# Designing a minibinder for the ATEG_07659 carrier domain

The starting design is a 71-residue minibinder that sets a helix and part of a beta sheet against its target, the carrier domain of the highly reducing polyketide synthase ATEG_07659 from Aspergillus terreus.

Target sequence: AAARCVGDAIATKLADIFMVPVDDIDLSKPPSAYGVDSLVAVELRNMLVLQAACDVSIFSILQSASLAALALDVVAKS

Starting binder: SPPRVIPITVELAEAEAREHARVLIELARRFGFPVEITVFEDGGQTVVVLDIRDPETGNLFHITIRIRPPQ

The two are predicted to dock like this:
């Protein structure tokens, strides 16, 4: 449940950044599949700090195998 | 998994590029990630490369910041 909530927040943020429908964000894909670069990674980390109280490394974001894996990592660190 | 090179390219105006590089270096150092910095010119454009290595995974973040020339 917590991982699903974090995964939904990540998808919503990426959909907002890239101006696409949230349904286009497949959590089984890596962040790079959606064009997440170092700028987007900083923006995403800032959201996670504020919303999940999780100081996730942008380097963890950039090297995540999938957005779902990132969500699990955030839950583990929160 | 074997270590990967993760290439990332962004293009920014000078002030934003300087700030972005500062933030990346600060964050890398906070997590104990070694940083190497290379600066060169490419076609009239200043390019800053940050090579940041995650010692736990062995992954190399090869981050290229292209600085837009001033108007």

The binder's first strand runs past the target's D37, S38, L39, L62 and Q63, while its helix reaches from S38 to S57, I58 and F59. Further along, binder residues D54, T57 and N59 hydrogen bond to the target's Q63.

Every structure and outcome here is predicted by computer, and none is measured. Each design mutates one binder residue in the incumbent, the best design so far, and is ranked against it.

## T38->D

With T38->D, the design ranks far lower. The binder's T38, on the second strand, has no steady target contact, and the mutant yields no reliable pose. Contacts don't explain this, though aspartate generally suits strands less well than threonine.

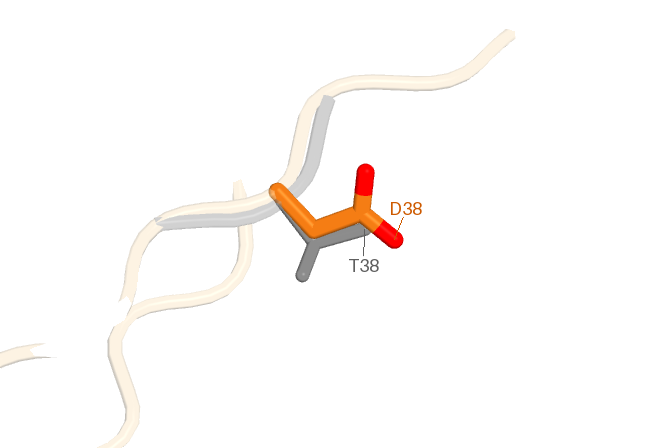
T38->D laid onto the earlier pose, with the old side chain gray and the new one orange; target residues, blue in these close-ups, are too distant to appear. Dashes in these pictures mark polar contacts in a single prediction; a bond that most other predictions lack is treated as absent in the text.

## L24->F

L24->F ranks far lower. The leucine, on the binder's helix, rests against the target's S38, but with phenylalanine the binder cannot be placed confidently. The ring may be too bulky here.

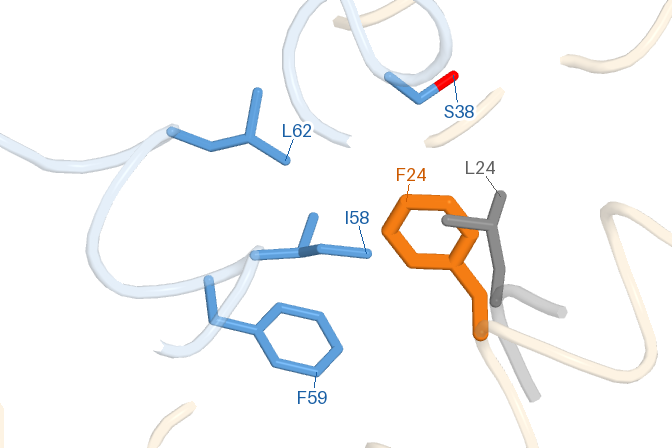
L24->F with target residues S38, I58, F59 and L62.

## I8->T

The I8->T design ranks far lower. From the first strand, isoleucine touches the target's D37, S38 and L62. With threonine the binder docks differently, and position 8 meets the target's A76 and K77. A small polar side chain perhaps covers the original patch too poorly.

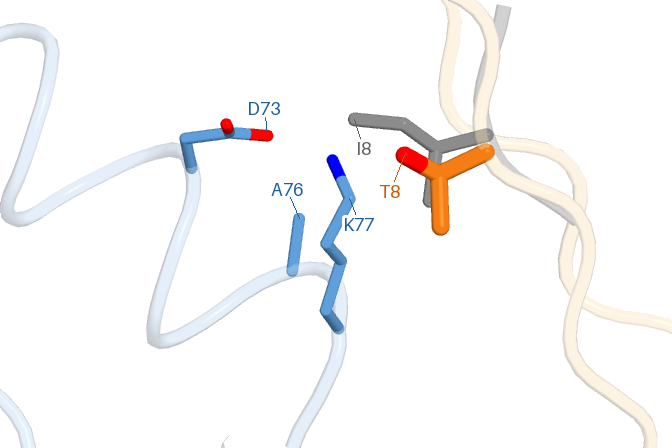
I8->T with the old binder laid onto the new pose, near target residues D73, A76 and K77.

## F31->Q

F31->Q ranks higher and becomes the incumbent. On the binder's helix, phenylalanine only leans against the target's S57, whereas glutamine hydrogen bonds to it. An amide seems a better neighbor for this polar loop residue than a hydrophobic ring.

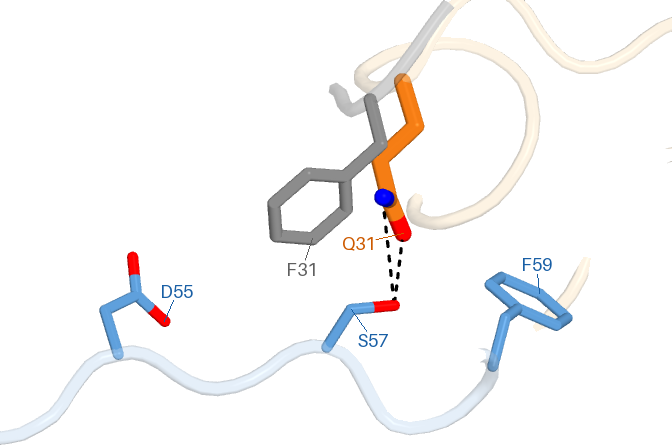
F31->Q with target residues D55, S57 and F59.

## D54->E

Swapping D54->E on the third strand leaves the design ranking far lower. Glutamate still hydrogen bonds to the target's Q63, but the binder's T57 no longer does. The charge is unchanged, so the extra length probably disturbs the arrangement around Q63.

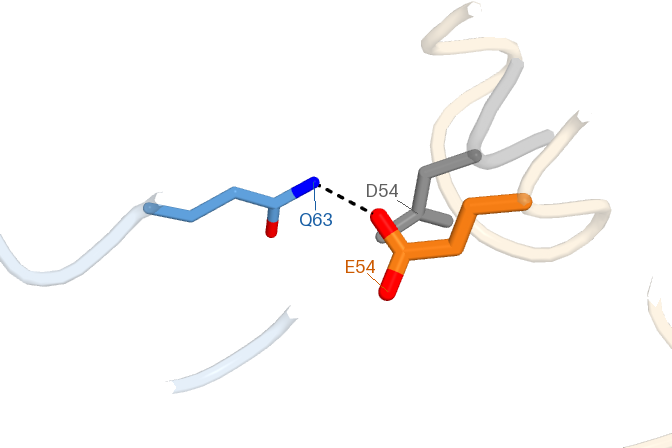
D54->E with target residue Q63.

## D54->R

D54->R also ranks far lower. Arginine keeps the hydrogen bond to the target's Q63, and the one from binder T57 again disappears. Longer side chains of either charge fare alike, suggesting that aspartate's short reach matters.

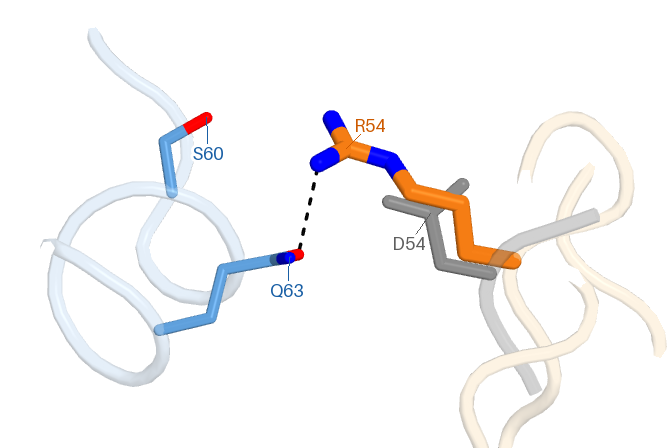
D54->R with target residues S60 and Q63.

## I8->H

With I8->H, the design ranks lower. Histidine retains contact with the target's D37 and L62 but gives up S38, which the binder's I63 now touches. The flat, polar ring may fit this surface less snugly than isoleucine.

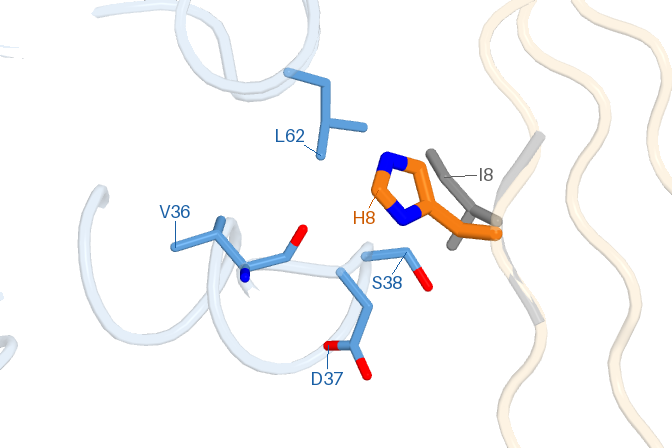
I8->H with target residues V36, D37, S38 and L62.

## R4->H

R4->H ranks about level, so the incumbent stays. Arginine, early in the first strand, hydrogen bonds to the backbone of the target's Q63, while histidine makes no lasting contact. That bond appears dispensable.

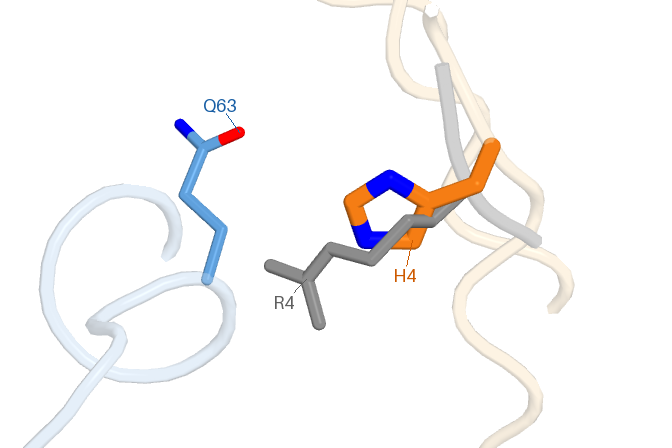
R4->H with target residue Q63.

## L27->F

The L27->F design ranks higher and takes over as incumbent, keeping Q31. Leucine at this helix position touches the target's I58, and phenylalanine reaches R45 as well. Aromatic rings pair well with arginine, which may account for the gain.

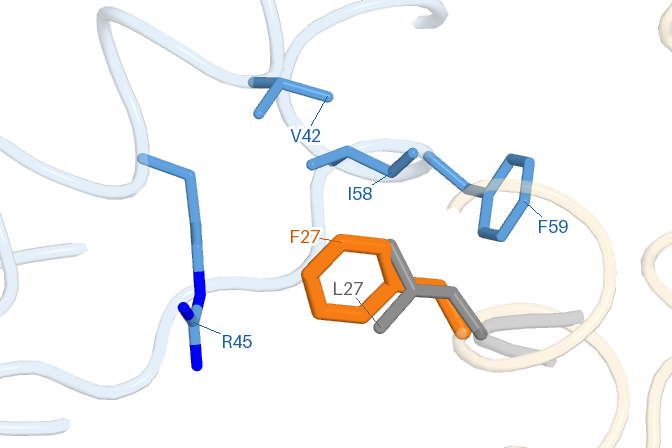
L27->F with target residues V42, R45, I58 and F59.

## Q31->F

Restoring the original residue with Q31->F ranks far lower. The hydrogen bond to the target's S57 goes, phenylalanine finds no steady partner, and the pose shifts. Glutamine is thus preferred here whether the binder has leucine or phenylalanine at 27.

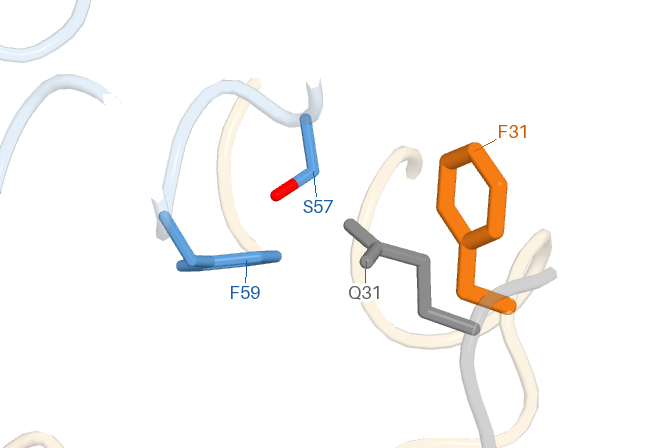
Q31->F with target residues S57 and F59.

## F27->D

F27->D ranks higher, giving a new incumbent. Where phenylalanine simply lies against the target's R45 and I58, aspartate forms a salt bridge with R45, hydrogen bonds to the I58 backbone, and touches S57, I58 and F59. The carboxylate's charge and hydrogen bonding plausibly outweigh the lost ring.

Nearby, binder V23 gains contact with target V42, and binder L24 with target I58. The binder's Q31 now touches S57 without a hydrogen bond.

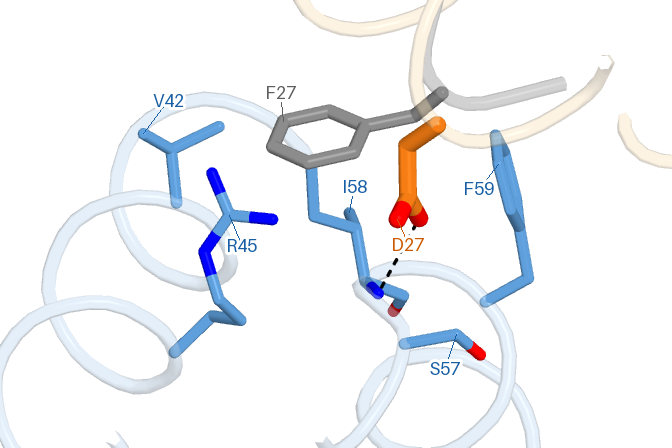
F27->D with target residues V42, R45, S57, I58 and F59.

## I8->K

I8->K makes little difference to the ranking and is not kept. Like isoleucine in this incumbent, lysine touches the target's D37 and L62. It adds a hydrogen bond to the target's V36 backbone, and binder I63 picks up target S38. Lysine's long carbon chain may stand in for isoleucine better than threonine or histidine can.

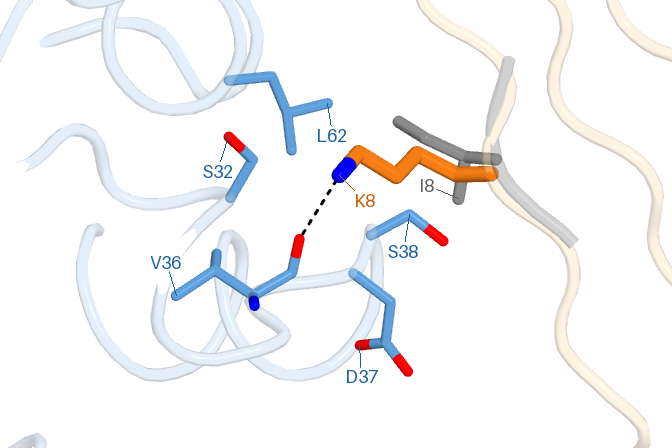
I8->K with target residues S32, V36, D37, S38 and L62.

## I6->L

The ranking holds roughly steady with I6->L, and the incumbent remains. Either side chain reaches from the first strand to the target's Q63, so the exact branching seems unimportant.

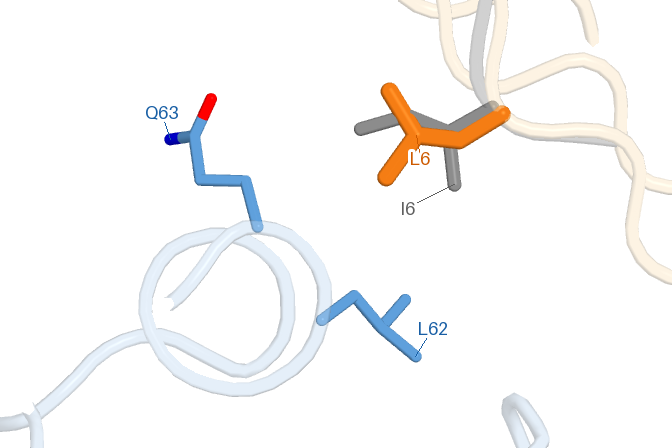
I6->L with target residues L62 and Q63.

## A28->Y

A28->Y ranks far lower. Alanine on the binder's helix sits against the target's F59, and tyrosine leaves the prediction without a trustworthy pose. There is probably no room for another ring.

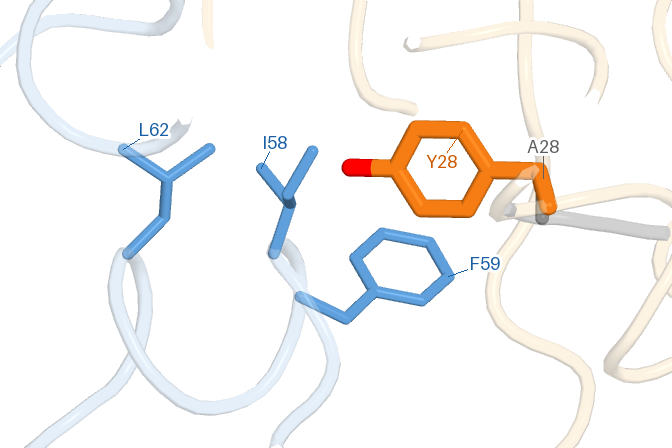
A28->Y with target residues I58, F59 and L62.

## H20->L

With H20->L on the helix, the design ranks far lower. Both residues touch the target's S38 and L39, but leucine cannot make histidine's hydrogen bond to S38. The binder's V10 and L12 also lose contact with L39, suggesting that histidine helps seat this end of the interface.

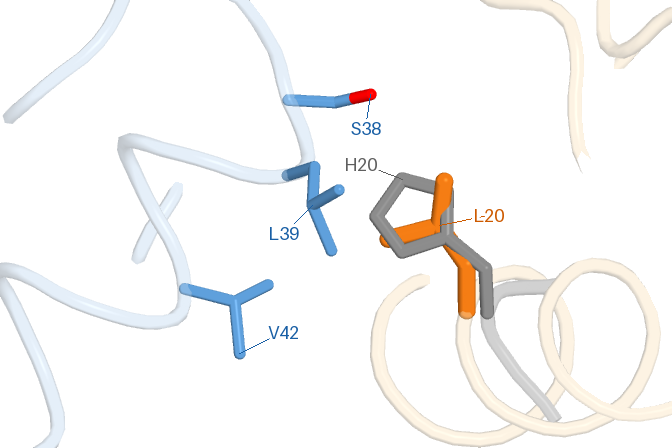
H20->L with target residues S38, L39 and V42.

## D27->M

The D27->M design ranks lower. Methionine still touches the target's R45, S57, I58 and F59, but forms neither the salt bridge nor the backbone hydrogen bond. Binder V23 loses target V42, although binder Q31 regains its hydrogen bond to S57. Aspartate's advantage therefore seems to lie in its polar interactions.

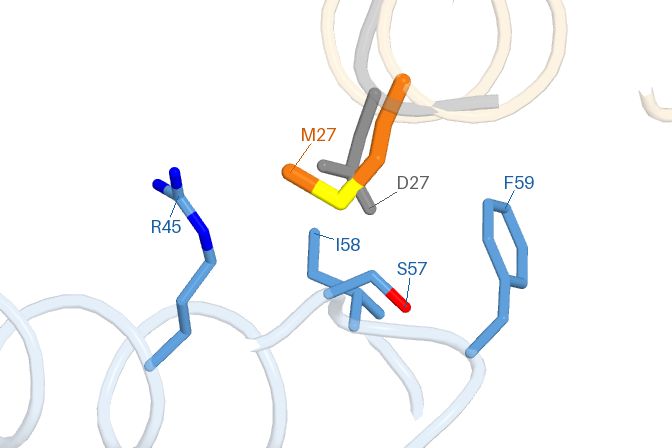
D27->M with target residues R45, S57, I58 and F59.

## F61->Y

F61->Y, on the fourth strand, ranks far lower. Tyrosine keeps phenylalanine's contacts with the target's F59, L62 and Q63 and adds a hydrogen bond to Q63. However, the binder's R4, I6 and T57 all lose their contacts with Q63. The hydroxyl may intrude on an already well-partnered residue.

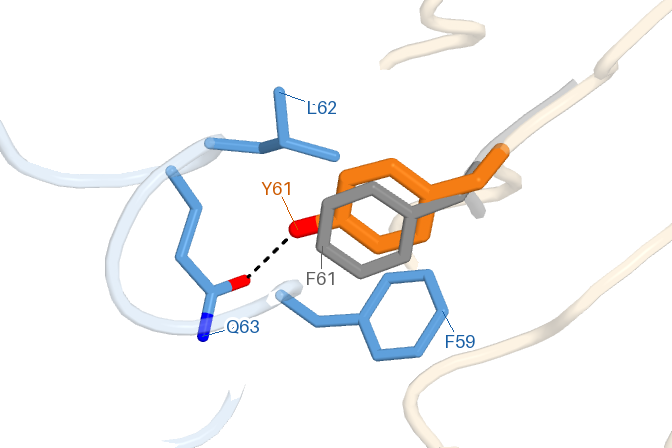
F61->Y with target residues F59, L62 and Q63.

## The resulting design

The best design carries F31->Q and L27->D, the latter reached by way of phenylalanine. It ranks far higher than the start, with a confidently predicted interface.

Final binder: SPPRVIPITVELAEAEAREHARVLIEDARRQGFPVEITVFEDGGQTVVVLDIRDPETGNLFHITIRIRPPQ

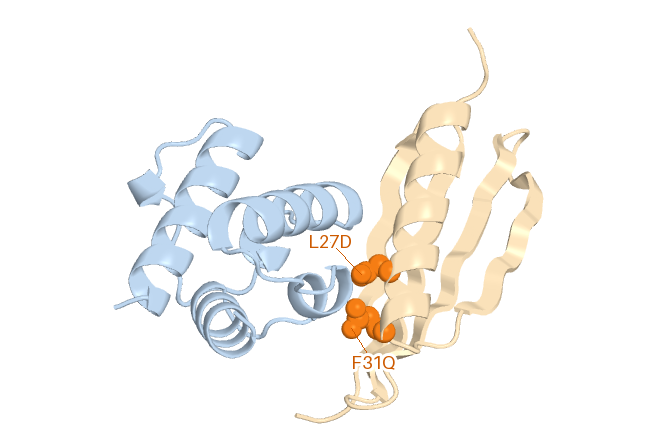
The whole final complex, with the target pale blue, the binder pale orange and the side chains that differ from the start as orange spheres.

## What this target wants

The predictions favor a hydrophobic core with well-placed polar partners around it. The target's F59 is surrounded by binder L24, A28, F33, I52 and F61. Keep leucine at 24 and alanine at 28, where aromatic replacements rank far lower, and leave the ring at 61 without a hydroxyl.

On the binder's helix, the preferred polar residues are histidine at 20 for the target's S38, aspartate at 27 for R45 and the I58 backbone, and glutamine at 31 beside S57. Hydrophobic alternatives rank lower at each.

Around the target's Q63, the models favor preserving the hydrogen bonds from binder D54, T57 and N59. Avoid lengthening residue 54: as with tyrosine at 61, a mutant can bond to Q63 itself while the neighboring T57 lets go.

The binder's first strand allows more freedom, accepting histidine at 4, leucine at 6 and lysine at 8. Position 8 still seems to need a substantial aliphatic portion against the target's D37 and L62, so avoid threonine and histidine there. Even away from the interface, the predictions favor keeping the binder's T38 over aspartate.